# A minibinder against ferrous iron transport protein A

The target is ferrous iron transport protein A from a Clostridiaceae bacterium, or possibly one domain of it. The site combines a β-sheet surface, including a strand available for backbone pairing, with a neighbouring helical patch of hydrophobic and charged side chains.

Target sequence: MEPLETKLTLSDIPNGKSAVITEVIAEDGMRRRLQDLGFIVGNNVDSLNTAAIGDLTAYRINGTVIAIRKDDTDNILVEEINV

Starting minibinder, 94 residues: GIVTIKAPPVPLDVKPGMILVITVKRDGKPVDPNSDELKIEAVSFDKDNNITEVAVKVDKDNDGKTFTITYTAKKLEDLDTPLDTVSTDVTVEN

Structure prediction before any mutation:
């Protein structure tokens, strides 16, 4: 297992900021489902708003919005988009 | 020009283990993502995880048009069976 503490996750991206997906770390079935939602290597994702309950964050990806929990986005590796 | 519209609040119980998918249609047709015609800018939640606001940027050429915003709750473990779906209409006004 790769050390997650040396890599940036989608969960680490502040609301209002954007990132590019570099890796999705999950079991094959979960990885496929995340990919079906648009969490695909190379896609841009924008962090919008976070709910107080359950660490649910809304992300814009592929023109749609997915609200998804931190437990799942902790396994999506990203590269921050600089200004 | 670009205008921002707000969708009215909807009660939607997003429980642990669920995701929320928000999609937008214009007059029953999907919005073309390649046109940059419409962009969801913010989704606000209250303390009970109800959606209180969706802010959407649209091109002013859509003045007077009605958009349908659909909110679908799904289990991440089973995306083929939606658990709850709510829709609301919002009309662009300058």
């Amino acid at each position: 297992m790769e050390p997650l503490e040396t890599k940036l996750t989608l969960s680490d991206i502040p609301n209002g900021k954007s990132a590019v997906i570099t890796e999705v770390i999950a079991e094959d079935g979960m990885r496929r489902r995340l990919q079906d939602l648009g969490f695909i290597v190379g896609n841009n994702v924008d962090s919008l708003n976070t709910a107080a309950i359950g660490d649910l964050t809304a992300y814009r990806i592929n023109g749609t919005v997915i609200a998804i929990r931190k437990d799942d986005t902790d396994n999506i590796l990203v590269e921050e988009i600089n200004v | 020009g670009i205008v921002t519209i707000k969708a009215p609040p909807v009660p939607l119980d997003v429980k642990p283990g669920m995701i929320l998918v928000i999609t937008v249609k214009r007059d029953g047709k999907p919005v073309d993502p390649n046109s940059d015609e419409l962009k969801i800018e913010a989704v606000s939640f209250d303390k009970d995880n109800n959606i209180t606001e969706v802010a959407v940027k649209v091109d002013k050429d859509n003045d007077g048009k009605t958009f349908t915003i659909t909110y679908t709750a799904k289990k991440l473990e089973d995306l083929d069976t939606p658990l709850d779906t709510v829709s609301t209409d919002v009309t662009v006004e300058n």

The structures are computed rather than measured, as is each verdict on whether a mutation strengthens, weakens or maintains binding.

Binder strand 2 pairs with the target, its L20 and I22 making backbone hydrogen bonds to target A67 and V65. From binder strand 3, I40, V43 and F45 cover target V65, A58, A51 and L56. A binder loop sets L76 and L79 against the helical patch around target M30, R33 and L37. Each round mutates the baseline, meaning the best binder so far.

## The strands and the helix-facing loop

Round 1 makes A42→G in strand 3, which is expected to neither help nor hurt. Alanine only grazes target L48 and N49, as does glycine, so the methyl group seems to contribute little. Binder P33 gains a contact with target G63, but the baseline stays.

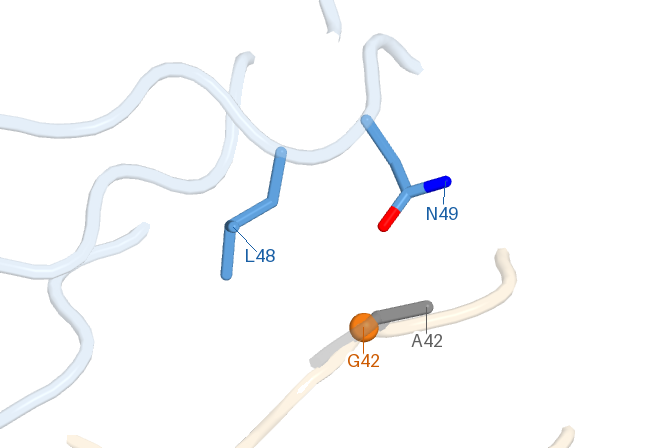
A42→G beside target L48 and N49, with the old side chain in gray, the new one in orange and target residues in blue. Throughout, dashed lines are the polar contacts of just the one model drawn; some don't hold up in repeat predictions, and the text doesn't count them.

In round 2, T23→S in strand 2 leaves predicted binding about level. Threonine brushes target T64, while serine has no lasting contact with the target. There was apparently little to lose.

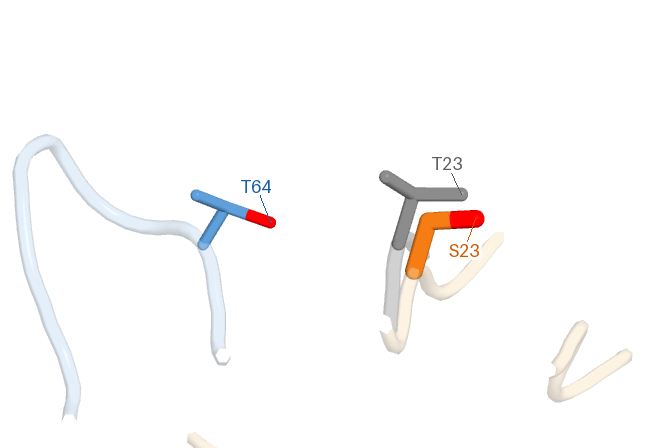
T23→S next to target T64.

Round 3 tries L79→Q in the helix-facing loop, with no real effect expected. Leucine rests against target R33 and L37; glutamine keeps the L37 contact and hydrogen-bonds to the R33 backbone. Meanwhile binder L76 exchanges its backbone hydrogen bond to target R33 for packing, and binder P33 meets target G63. The gains and losses may simply cancel.

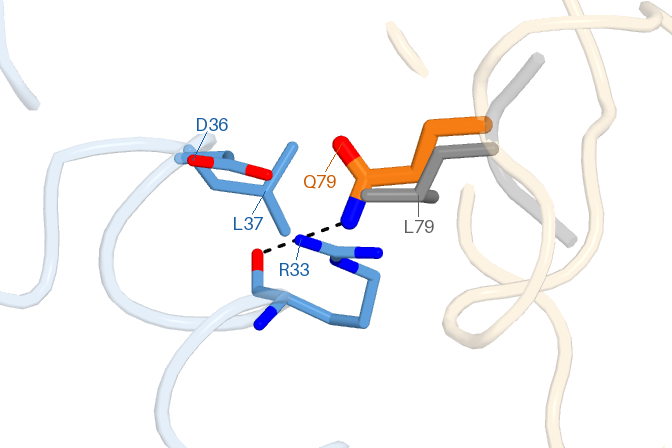
L79→Q with target R33, D36 and L37.

E77→D, in round 4, is also expected to make little difference. The glutamate skims target M30 and R33, and the shorter aspartate skims only R33. The charge is preserved, and neither side chain is much engaged.

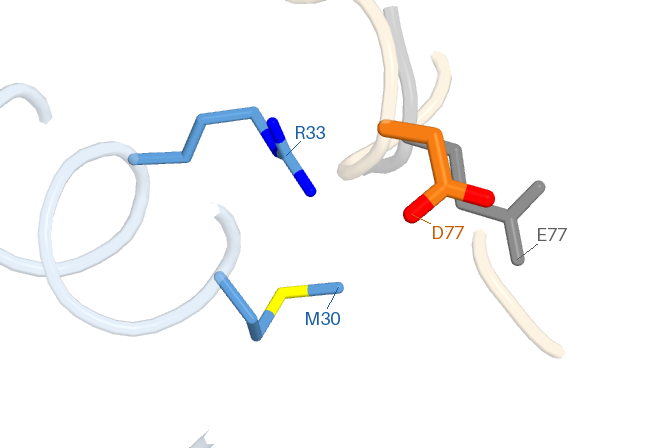
E77→D near target M30 and R33.

Round 5 puts S44→M into strand 3, and the prediction hardly moves. Methionine offers more hydrophobic surface, yet it makes only the glancing contact with target N49 that serine did. Binder V21 loses its packing against target I66 at no evident cost.

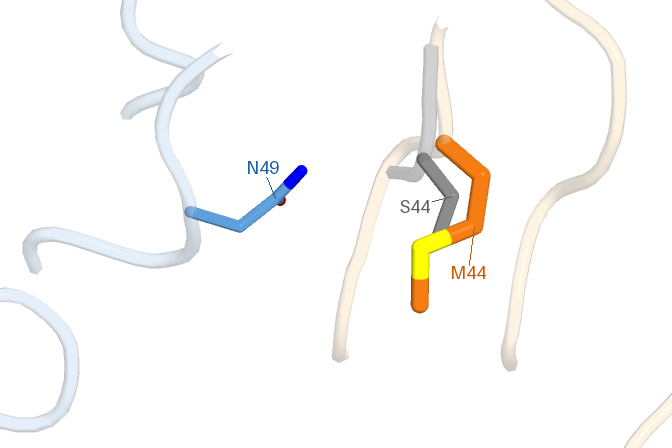
S44→M beside target N49.

Round 6 combines P16→D + L76→K, a pair expected to be neutral. Binder position 16 stays at the fringe of target R69. Leucine 76 lies against target M30, L34 and D72; lysine keeps M30 and D72 and forms a salt bridge with the latter, but gives up L34 and the backbone hydrogen bond to target R33. The backbone of binder M18 also bonds to target R69. New polar contacts may offset the lost ones, though the two mutations cannot be judged separately.

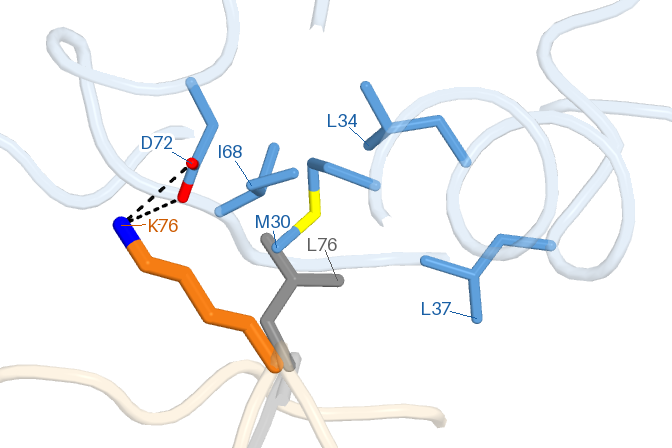
L76→K among target M30, L34, L37, I68 and D72.

## Around target R60 and the paired strand

In round 7, E41→R reverses a charge on strand 3 and is expected to leave binding much as it was. Both side chains only skirt target L48 and R60. Around them, binder V43 gains a backbone hydrogen bond with target L48, and binder F45 and P16 reach target T57 and R69, respectively. Binder K39 and V21, however, part from target R60 and I66, and the reshuffle brings no net advantage.

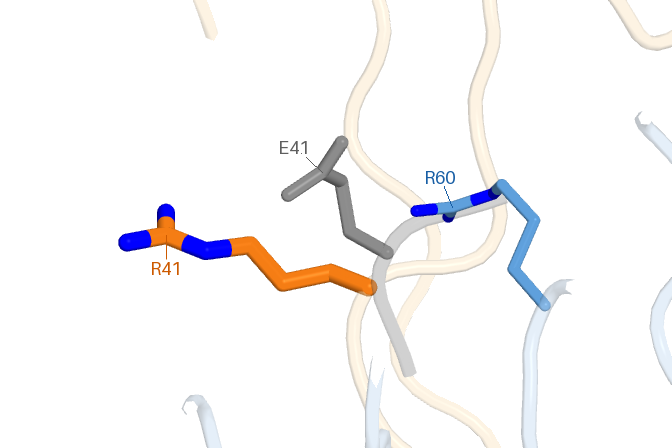
E41→R near target R60.

Round 8 introduces I22→R in strand 2, which is expected to hurt badly. Isoleucine pairs with target V65 through its backbone and also packs against it. Arginine retains both interactions and adds a backbone hydrogen bond to target T64. The changes elsewhere, at binder P16, V21 and K39, all occurred harmlessly in round 7, so the contacts do not readily explain the drop. Plausibly, a long, charged side chain is a poor substitute for a β-branched hydrophobic one that favors a strand and sits against valine. The mutation is discarded.

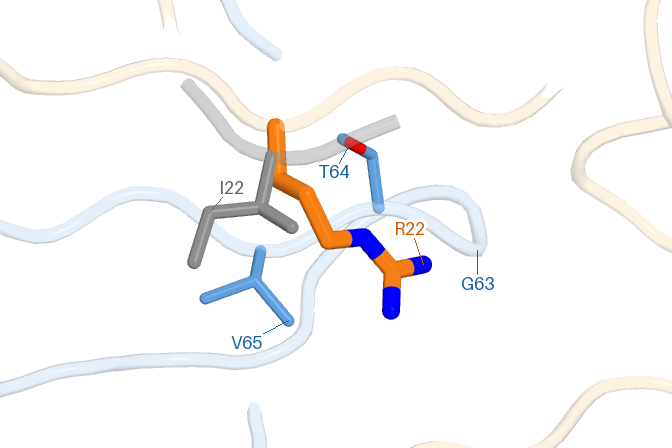
I22→R with target G63, T64 and V65.

Round 9 introduces N34→G in a loop, and this is expected to help. Asparagine has no persistent target contact, and glycine only grazes target R60. The larger change is next door, where binder P33 settles against target G63, T64 and V65, while binder V21 leaves target I66. Glycine permits backbone angles that other residues resist, which may let the loop bring its proline onto the target. N34→G is carried forward in the new baseline.

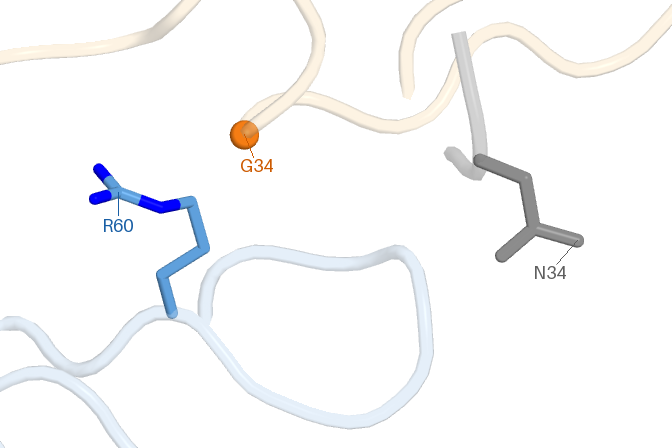
N34→G near target R60, with the old binder superimposed on the new pose.

## The helical patch and the sheet face

Round 10 pairs E77→K + L79→Q, with neither benefit nor harm expected. Where glutamate brushed target R33, lysine leans on target M30. Glutamine behaves as in round 3, touching target L37 and bonding to the backbone of target R33, while binder L76 loses its own hydrogen bond to that arginine. It again looks like an even trade, and neither mutation is kept.

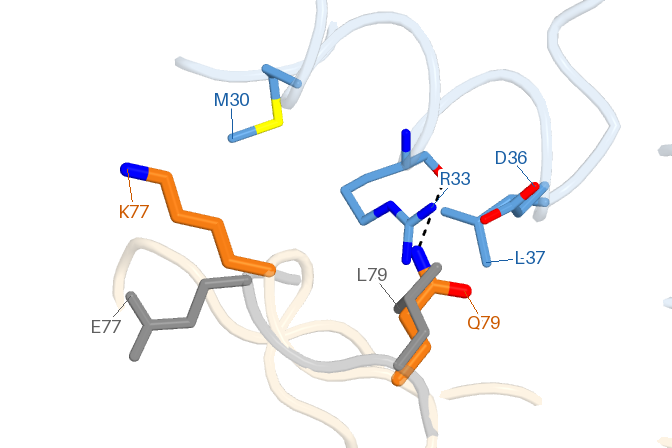
E77→K + L79→Q with target M30, R33, D36 and L37.

K39→E + L79→F, in round 11, is predicted to bind about as well as the baseline. Lysine 39 holds a positive charge close to target R60, and glutamate turns that into a salt bridge. Phenylalanine covers target R33 and L37 as leucine did. The binder's P33 backbone also bonds to target R60, and its A42 packs against target N49. The chemistry looks attractive, but an exposed salt bridge often barely repays the cost of displacing water, which may be the case here.

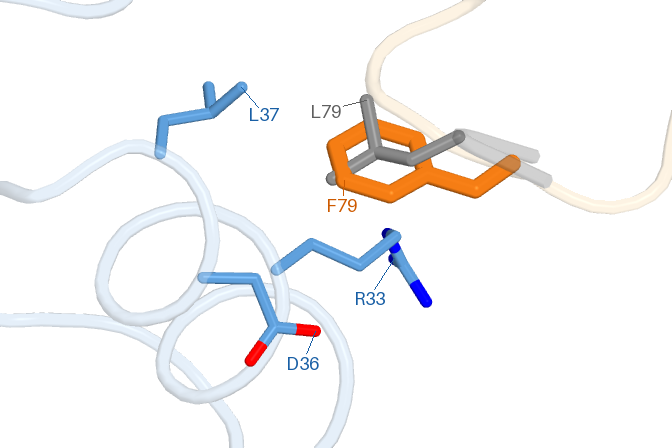
L79→F with target R33, D36 and L37.

Round 12 places V43→K in strand 3 and is expected to hurt severely. Valine sits on target A58 and makes a backbone hydrogen bond to target N49; lysine keeps only the bond. Binder P33 also comes away from target T64 and V65. Binder F45 picks up target T50, and binder K39 no longer has its charge close to target R60, but these changes do not rescue the design. The likely problem is that a compact hydrophobic contact has given way to a charge, unsettling the fit across the sheet. Valine stays.

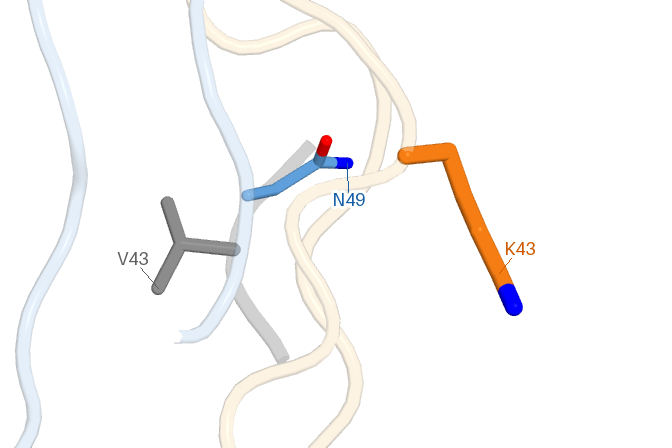
V43→K beside target N49, with the old binder superimposed on the new pose.

## Outlying loops and the flanks of the site

Round 13 combines D13→Q + I51→V, and the pair is expected to help. Neither loop position holds a stable contact with the target, before or after. The backbone of binder M18 gains a hydrogen bond to target R69, but that bond also appeared in the neutral round 6, so it is an incomplete explanation. An indirect effect on loop shape is possible, and neither mutation can be credited alone. Both join N34→G in the baseline.

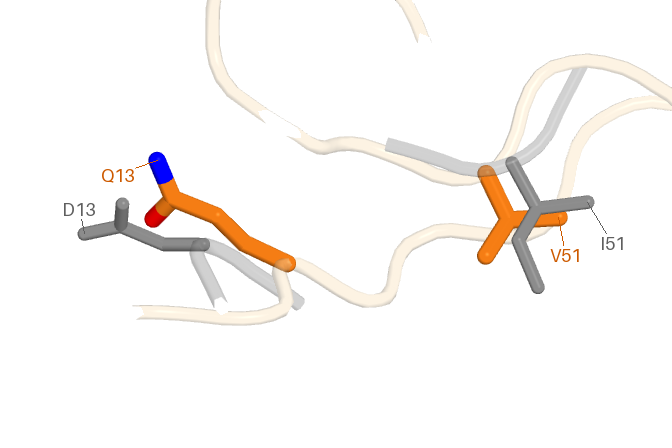
D13→Q + I51→V, with no target residue near enough to be drawn.

Round 14 repeats E77→D on this baseline, and again no appreciable change is expected. Either acid just brushes target R33, consistent with a peripheral position.

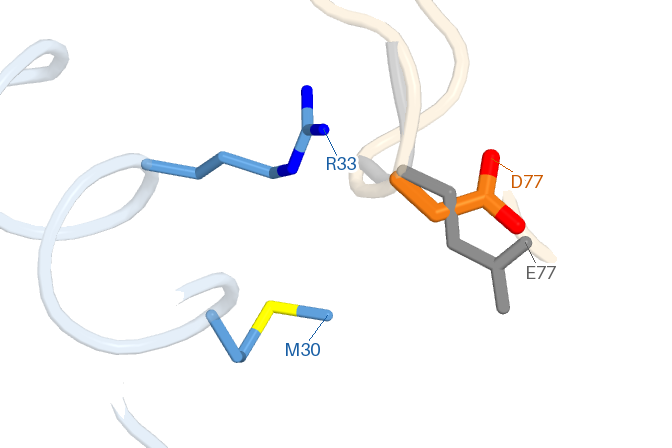
E77→D alongside target M30 and R33.

A42→G returns in round 15 and is expected to be neutral. Alanine now packs against target N49, whereas glycine only skims target L48 and N49, and binder V21 loses a contact with target T64. These contacts appear dispensable, but removing them gains nothing.

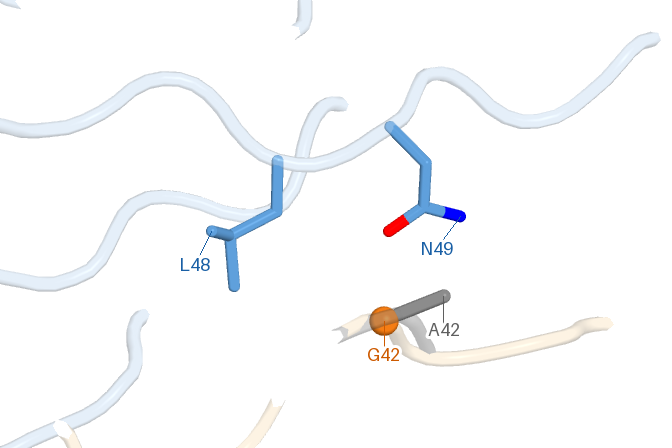
A42→G with target L48 and N49.

Round 16 tests L76→F, which is predicted to do no more for binding than leucine. The ring keeps the contacts with target M30, L34 and D72, and the backbone still bonds to target R33. It also spreads onto target R33 and L37. The patch seems to have room for a larger hydrophobic group without rewarding it.

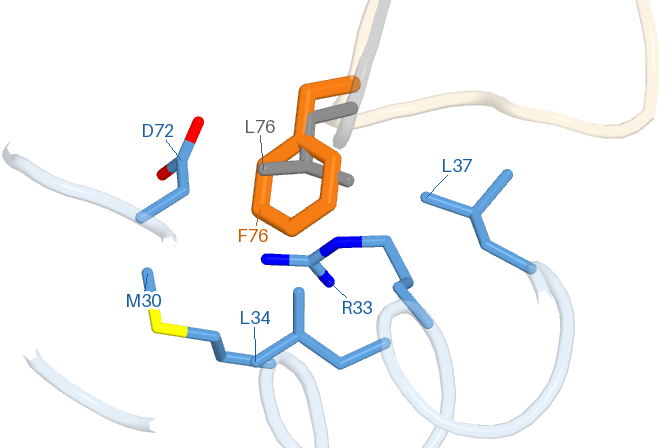
L76→F among target M30, R33, L34, L37 and D72.

In round 17, P82→V is expected to neither help nor hurt. Neither residue engages the target consistently from this loop position, and the baseline stands.

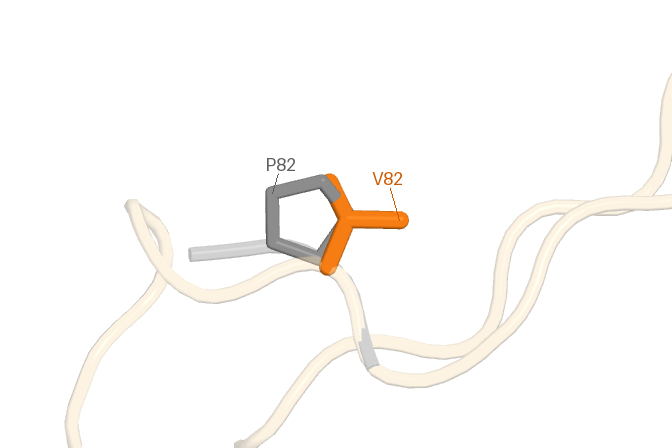
P82→V, with no target residue close enough to be shown.

## The interface as a whole

The best design is the one from round 13, carrying D13→Q + N34→G + I51→V, and it is predicted to bind far better than the start.

Final sequence: GIVTIKAPPVPLQVKPGMILVITVKRDGKPVDPGSDELKIEAVSFDKDNNVTEVAVKVDKDNDGKTFTITYTAKKLEDLDTPLDTVSTDVTVEN

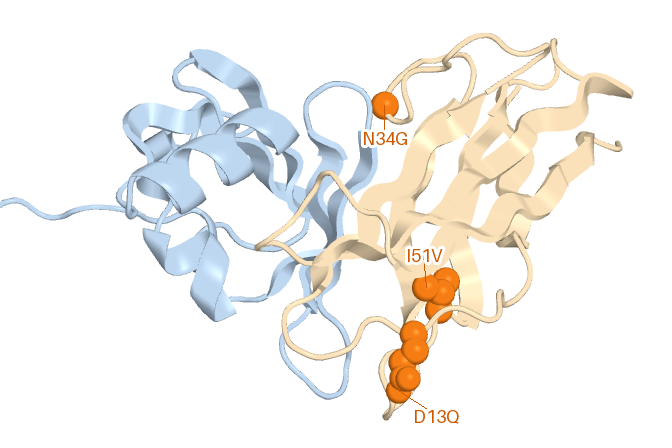
The whole final complex, with the target in pale blue, the binder in pale orange and side chains that differ from the start as orange spheres.

The predictions favor a binder that pairs a strand with target V65 and A67, here through I22 and L20, and covers the adjoining sheet with hydrophobic side chains. The clearest preferences are for compact, β-branched residues at binder positions 22 and 43, facing target V65 and A58. Long, positively charged replacements there are the thing to avoid. Binder I19, I40 and F45 extend the modelled hydrophobic surface, although no round tests them.

The helical patch is more forgiving. Leucine serves at binder positions 76 and 79, and the aromatic and polar alternatives tried are tolerated without predicted gain. Designs that add a salt bridge to target R60 or D72 do no better either.

The predicted gains come from loop positions with little or no direct contact. The predictions favor glycine at binder position 34, with P33 lying against target G63 through V65, and glutamine 13 together with valine 51, while the hydrophobic residues of the strands are left intact.